Q: Which surface of the target does this binder cover? The target is a putative nucleic acid-binding protein from Nocardiopsis, possibly a single domain of it, and the binder is a 69-residue minibinder.

Target sequence: MRAAWIRTVPTDSLEFLHAFGVWSTRMSLKDDHNIGETMLCAYAELQGGTLVMDDRDARKTAERYGLPVCGTMRLVADACSRGDYTLAGASTLADTLRESGMRLPFAKGGFETWARAKKLLG

Starting binder: GPADRAADRMAFEVENGTVDLRVPVPDAPEPEYAIFRLYDALASDEDRLEEIARALFAVVGLDFDEYAS

Predicted structure:
Amino acid sequence: MRAAWIRTVPTDSLEFLHAFGVWSTRMSLKDDHNIGETMLCAYAELQGGTLVMDDRDARKTAERYGLPVCGTMRLVADACSRGDYTLAGASTLADTLRESGMRLPFAKGGFETWARAKKLLG
Amino acid sequence: GPADRAADRMAFEVENGTVDLRVPVPDAPEPEYAIFRLYDALASDEDRLEEIARALFAVVGLDFDEYAS
Repeated sequence: MRAAWIRTVPTDSLEFLHAFGVWSTRMSLKDDHNIGETMLCAYAELQGGTLVMDDRDARKTAERYGLPVCGTMRLVADACSRGDYTLAGASTLADTLRESGMRLPFAKGGFETWARAKKLLG
Repeated sequence: GPADRAADRMAFEVENGTVDLRVPVPDAPEPEYAIFRLYDALASDEDRLEEIARALFAVVGLDFDEYAS
């Protein structure tokens, strides 16, 4: 059962299948390694939007072919810099994302140090 | 543009079992969506997925409950 706020996007249209095929080639997709990122790039090309992806190779490929993309914690750090999100909240979010399987560019407790080293906080 | 579909598409799932979240980005210089790649582990943990979605909406200055209702 899906939560009521989750909506399924169909992936069987000719337009999507064509875009997926193009992005499969761009990603050098040979197994399931980056299939999710490949589908997301195909979707974003058709629907627009900035991709938020954390797989380095997928992000480089999206950038190479002209899609706007950033990492999750870059987006969070930008919000902190604007005063729209707290550093404590960002650290908690990073822990939650790491527990869900996300690889982050810093160790537990390292968000602020990382963001300052990248000059994302000012 | 994307804004007229954004009200209906606050989150989505691709058929491969991954869950990807599309979040409107208000007040951006070029109105767009932040499309978060959520990992396969979240597809089976809806409470954790909702927790993350709430946080990501807050990161972009939006009230998740307004979009999830």

A: The binder's first and third strands pair with target strands around Arg7 and from Thr50 to Val52, next to the target helix bearing Leu40 and Tyr43. Its third helix lies across target Trp5 and a largely nonpolar patch that includes Leu75, Leu93 and Leu97. All structures and effects discussed here are computed predictions, plausible but not verified by measurement.

Q: What does A53G do in the binder's third helix?

A: It is computed to be neutral, so the starting design remains the current lead. Ala53 rests against target Trp5, which glycine hardly reaches. The methyl group appears dispensable.

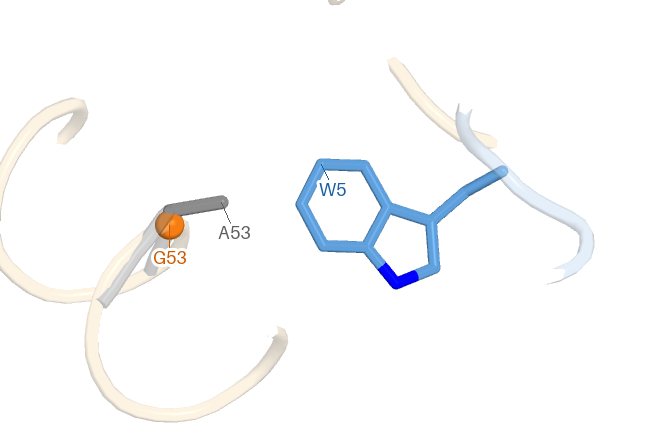
A53G beside target Trp5, with the old side chain in gray, the new residue in orange and the target in blue. Throughout, dashed lines are the polar contacts of just the one model drawn; only those that persist from model to model count as bonds in the text.

Q: And A34L, in the third strand?

A: This mutant is computed to be strongly favorable and becomes the current lead. Ala34 only grazes target Thr50, Val52 and Leu75, whereas leucine sits firmly against Thr50 and Val52. The larger side chain probably fills space beside the paired strands and buries more nonpolar surface.

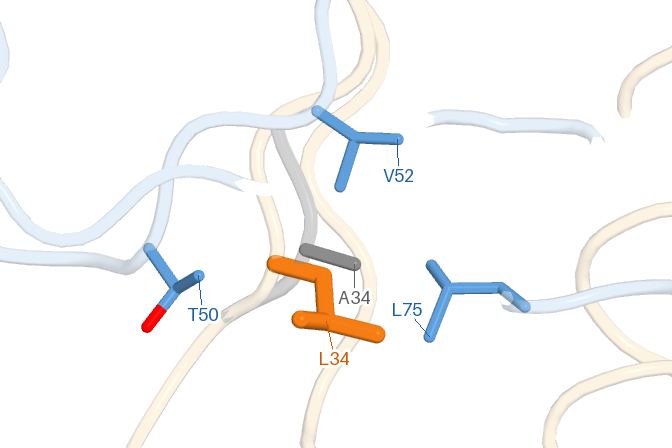
A34L with target Thr50, Val52 and Leu75.

Q: How does F36L fare, further along that strand?

A: It is computed to be unfavorable and is dropped. Phe36 spans target Val52, Thr72 and Leu75, but leucine keeps only Val52. Being hydrophobic seems insufficient here without the reach and breadth of the ring.

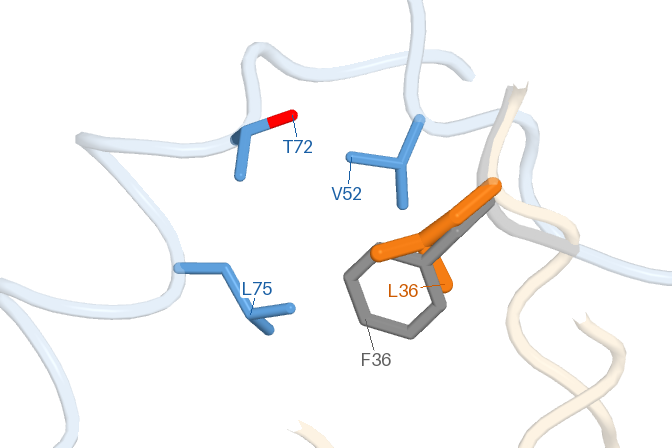
F36L with target Val52, Thr72 and Leu75.

Q: What about L56S, in the third helix?

A: That mutation is computed to be strongly unfavorable, and leucine stays. Leu56 makes only glancing contact with target Thr72 and Leu93, yet the serine mutant cannot be placed reliably on the target. Such light contacts do not explain the loss. Leucine may support the binder's own core, which a small polar residue would do poorly.

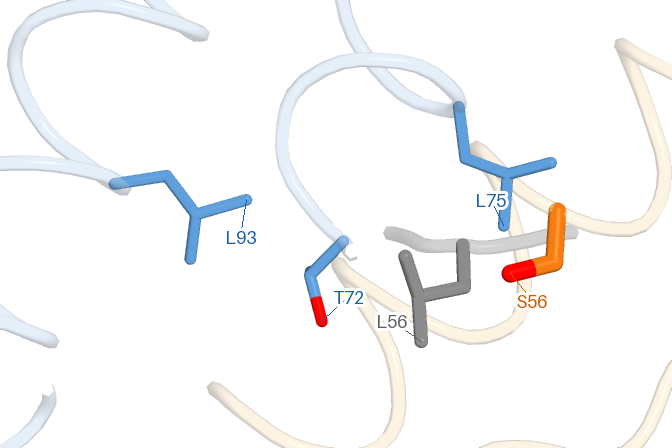
L56S with target Thr72, Leu75 and Leu93.

Q: What happens with D20L, in the second strand?

A: The computed effect is neutral, leaving the current lead unchanged. Asp20 lies against target Leu40, and leucine reaches Tyr43 as well. Although it looks like a better chemical match for those neighbors, the added contact brings no clear benefit.

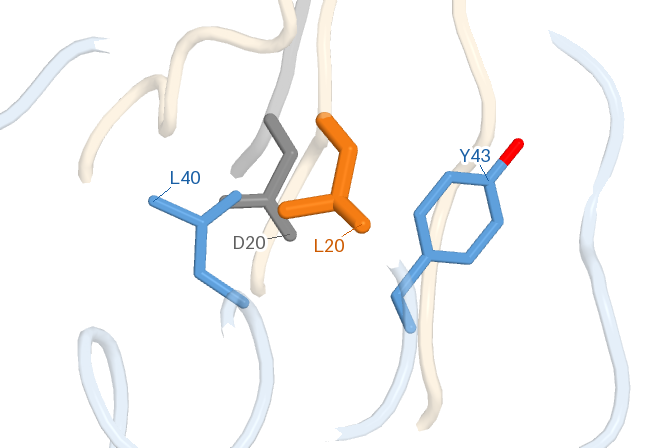
D20L with target Leu40 and Tyr43.

Q: Back in the third strand, what does L34Y give?

A: It is computed to make little difference, so Leu34 is retained. Tyrosine keeps the contacts with target Thr50 and Val52 and adds Leu75. Since it matches leucine, and alanine falls well short, the site seems to need bulk more than one particular shape.

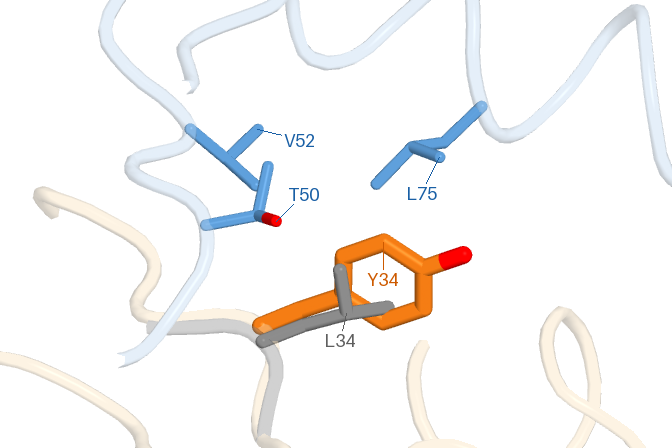
L34Y with target Thr50, Val52 and Leu75.

Q: And D20G, in the second strand?

A: D20G is computed to be favorable, making A34L/D20G the current lead. Glycine gives up the contact with target Leu40 and forms no lasting replacement. Elsewhere, binder Met10 gains a backbone hydrogen bond with target Trp5, while binder Arg9 and Ala11 meet target Arg7 and Ile6, respectively, though some other contacts fade. Leucine removes the same charge without benefit, so glycine's small size or backbone freedom may be what lets the binder settle differently.

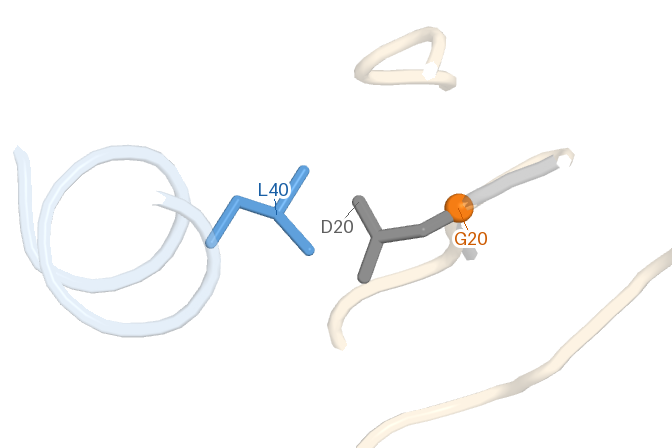
D20G with target Leu40.

Q: What does S44D do in the second helix?

A: It is computed to be neutral and is not kept. Neither serine nor aspartate consistently touches the target. Some distant contacts disappear at no evident cost, including the backbone bonds from binder Met10 and Glu15 to target Trp5 and Val9.

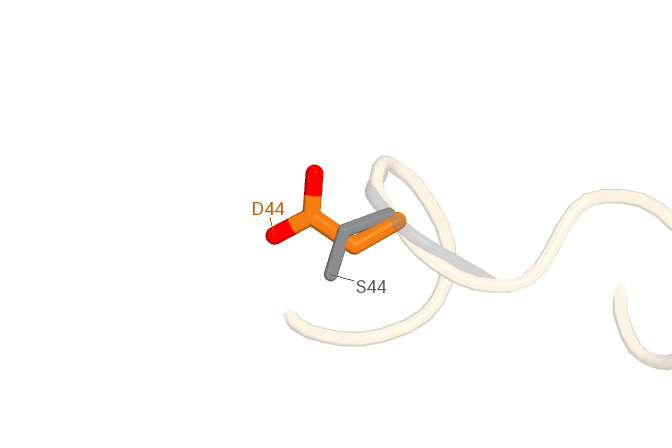
S44D, with no target residue near enough to be drawn.

Q: How about F12V, in the first strand?

A: The mutant is computed to be level with the current lead, which keeps Phe12. The ring touches target Arg7, Val9, Leu40 and Tyr43, while valine holds only Val9 and Tyr43. That smaller footprint may suffice, perhaps helped by valine's preference for strands.

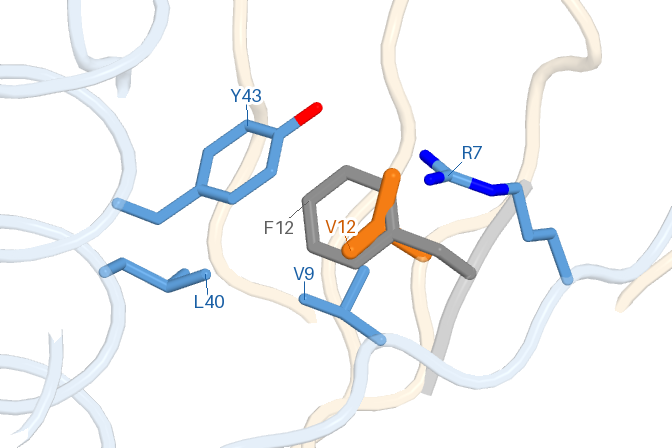
F12V with target Arg7, Val9, Leu40 and Tyr43.

Q: And R9Q, in the first helix?

A: No appreciable change is computed, and Arg9 stays. Arginine hydrogen-bonds to the backbone of target Ala4 and leans on target Arg7. Glutamine preserves only the latter contact, suggesting that neither the bond nor the positive charge is essential.

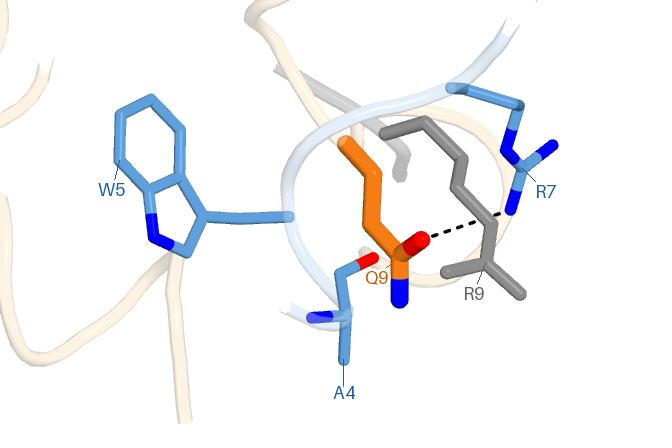
R9Q with target Ala4, Trp5 and Arg7.

Q: What is the effect of R37I, in the third strand?

A: It is computed to be unfavorable and is set aside. Arg37 lies along target Gly36, Leu40 and Met53, forms a salt bridge with target Glu37, and pairs its backbone with target Val52. Isoleucine still contacts all of these but cannot form the salt bridge, a likely reason for the decline. Some distant contacts also go, but S44D loses those without penalty.

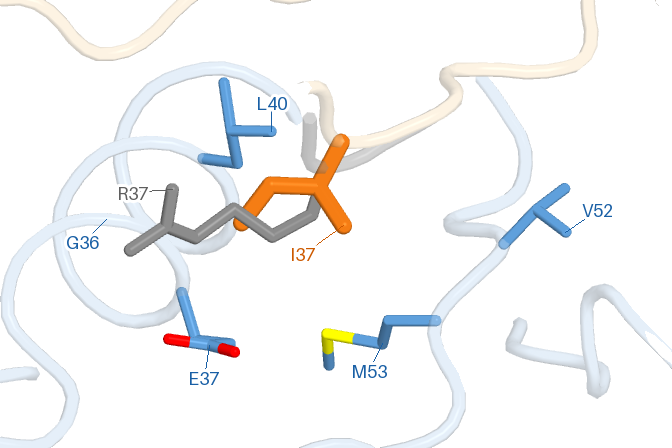
R37I with target Gly36, Glu37, Leu40, Val52 and Met53.

Q: And R37G at the same position?

A: Glycine is also computed to be unfavorable, so arginine remains. The salt bridge is gone, and the residue merely brushes target Leu40, Val52 and Met102. Together, the two mutants suggest that the site prefers a long side chain with a positive tip for target Glu37.

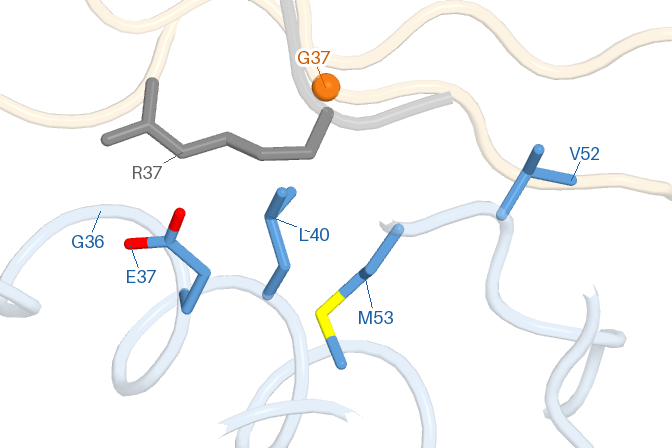
R37G with target Gly36, Glu37, Leu40, Val52 and Met53.

Q: What does E13V do in the first strand?

A: This one is computed to be neutral and is not carried forward. Valine loses the salt bridge from Glu13 to target Arg2 but keeps the backbone hydrogen bonds with target Arg7 and Val9. Strand pairing probably matters more here than charge.

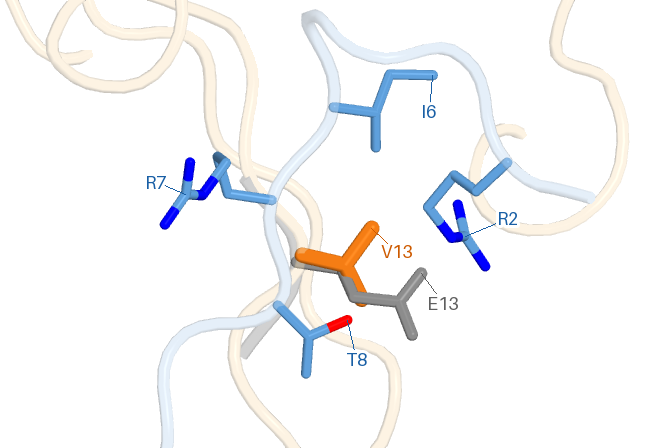
E13V with target Arg2, Ile6, Arg7 and Thr8.

Q: How does I52V fare in the third helix?

A: Its computed effect is negligible, and the current lead stands. Ile52 nestles against target Thr96 and Leu97, whereas the shorter valine only skims them and Leu93. New contacts nearby, from binder Ala41 to target Ser100 and binder Arg48 to target Thr96, may compensate.

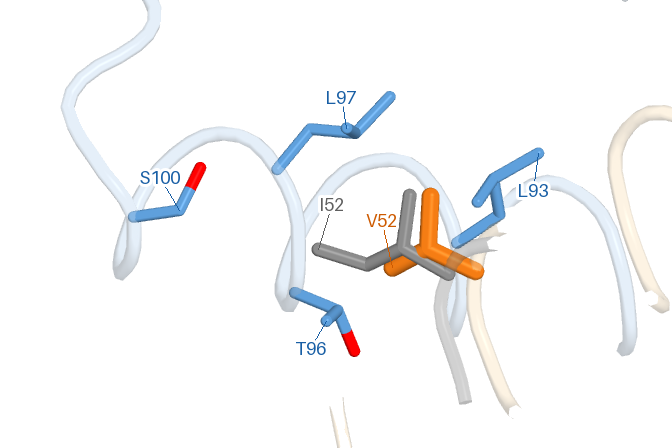
I52V with target Leu93, Thr96, Leu97 and Ser100.

Q: What about E15D, in the loop after the first strand?

A: It is computed to be neutral, so Glu15 is kept. Both acids pair their backbone with target Val9, touch Pro10 and hydrogen-bond to Thr11. Shortening the side chain leaves that arrangement intact, which fits the outcome.

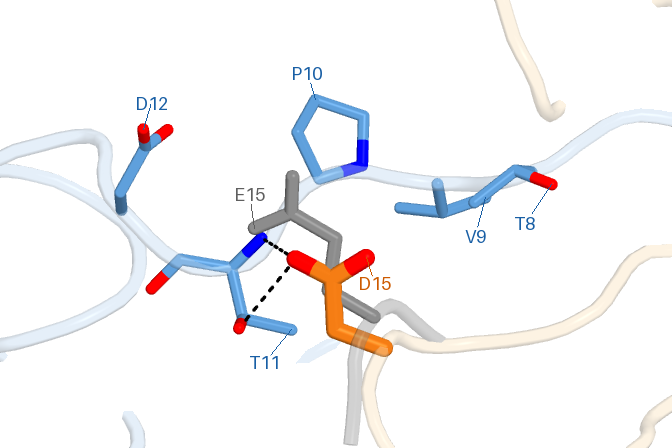
E15D with target Val9, Pro10 and Thr11.

Q: And Y39P, in the loop after the third strand?

A: Proline is computed to be favorable, and the current lead becomes A34L/D20G/Y39P. Both residues lie against target Ser100, Gly101 and Met102, so the local contacts do not explain the gain. Proline restricts the backbone and may hold the loop in a suitable shape. Elsewhere, binder Arg48 gains a salt bridge with target Glu99 and binder Asp8 a hydrogen bond with target Arg7, while binder Met10 loses its backbone bond to target Trp5.

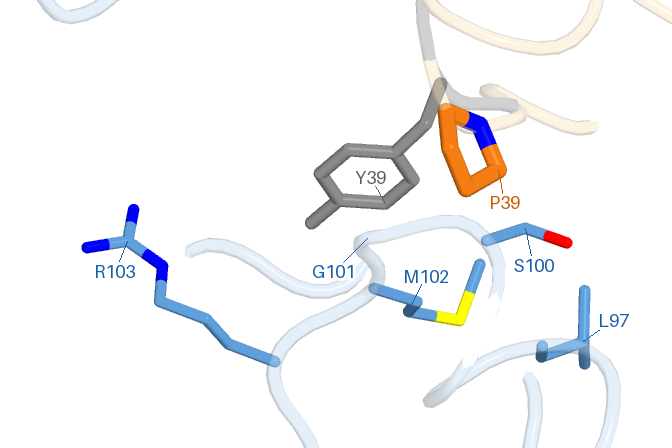
Y39P with target Ser100, Gly101 and Met102.

Q: What does E46D do in the third helix?

A: The mutation is computed to be neutral and is not adopted. Both acids touch target Arg2 and Ile6, and aspartate adds a salt bridge with Arg2. The loss of binder Asp8's hydrogen bond may offset this, or the bridge may simply be worth little.

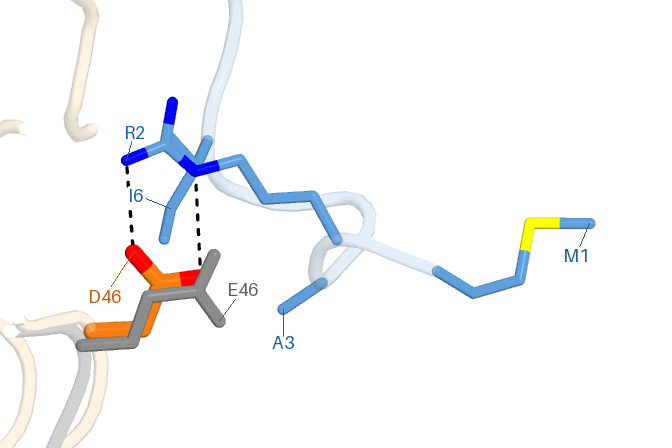
E46D with target Met1, Arg2, Ala3 and Ile6.

Q: And A11I, in the first strand?

A: Isoleucine is computed to be no better or worse, so Ala11 stays. Alanine touches target Trp5 and Ile6 and forms backbone bonds with Trp5 and Arg7. Isoleucine keeps only the Trp5 contact and the Arg7 bond, so extra bulk seems tolerated without improving the fit.

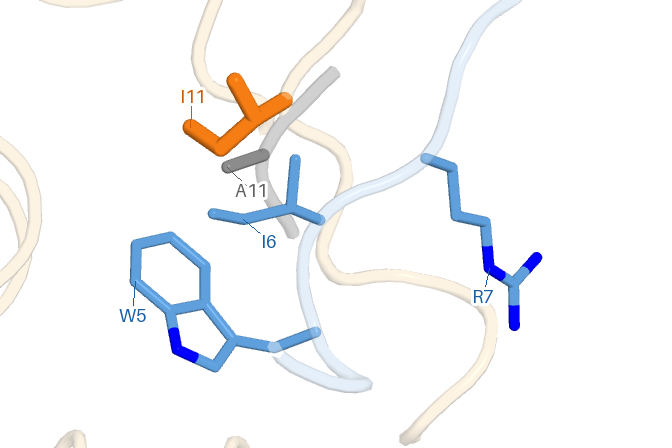
A11I with target Trp5, Ile6 and Arg7.

Q: Which design ranks best overall?

A: A34L/D20G/Y39P, which is computed to be strongly favorable relative to the start and has a confidently predicted interface.

Its sequence: GPADRAADRMAFEVENGTVGLRVPVPDAPEPEYLIFRLPDALASDEDRLEEIARALFAVVGLDFDEYAS

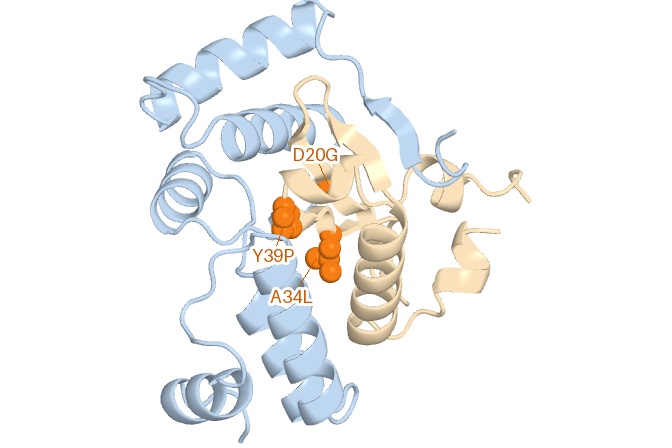
The whole complex, with the target in pale blue, the binder in pale orange and A34L/D20G/Y39P as orange spheres.

Q: What does this target want from a binder, then?

A: The predictions favor backbone pairing along two stretches: binder residues 11 to 15 with target Trp5, Arg7 and Val9, and binder residues 33 to 37 with target Thr50 and Val52. Side chains matter more in the second stretch. Position 34 does best with a bulky residue such as leucine or tyrosine, 36 with phenylalanine reaching target Thr72 and Leu75, and 37 with arginine facing target Glu37.

They also favor glycine at binder position 20, proline at 39 and leucine at 56, possibly for their effects on the binder's own shape. The changes to avoid are alanine at 34, leucine at 36, loss of arginine at 37 and, especially, serine at 56. The substitutions tried in the first strand are tolerated, and gaining or losing a salt bridge to target Arg2 makes little predicted difference.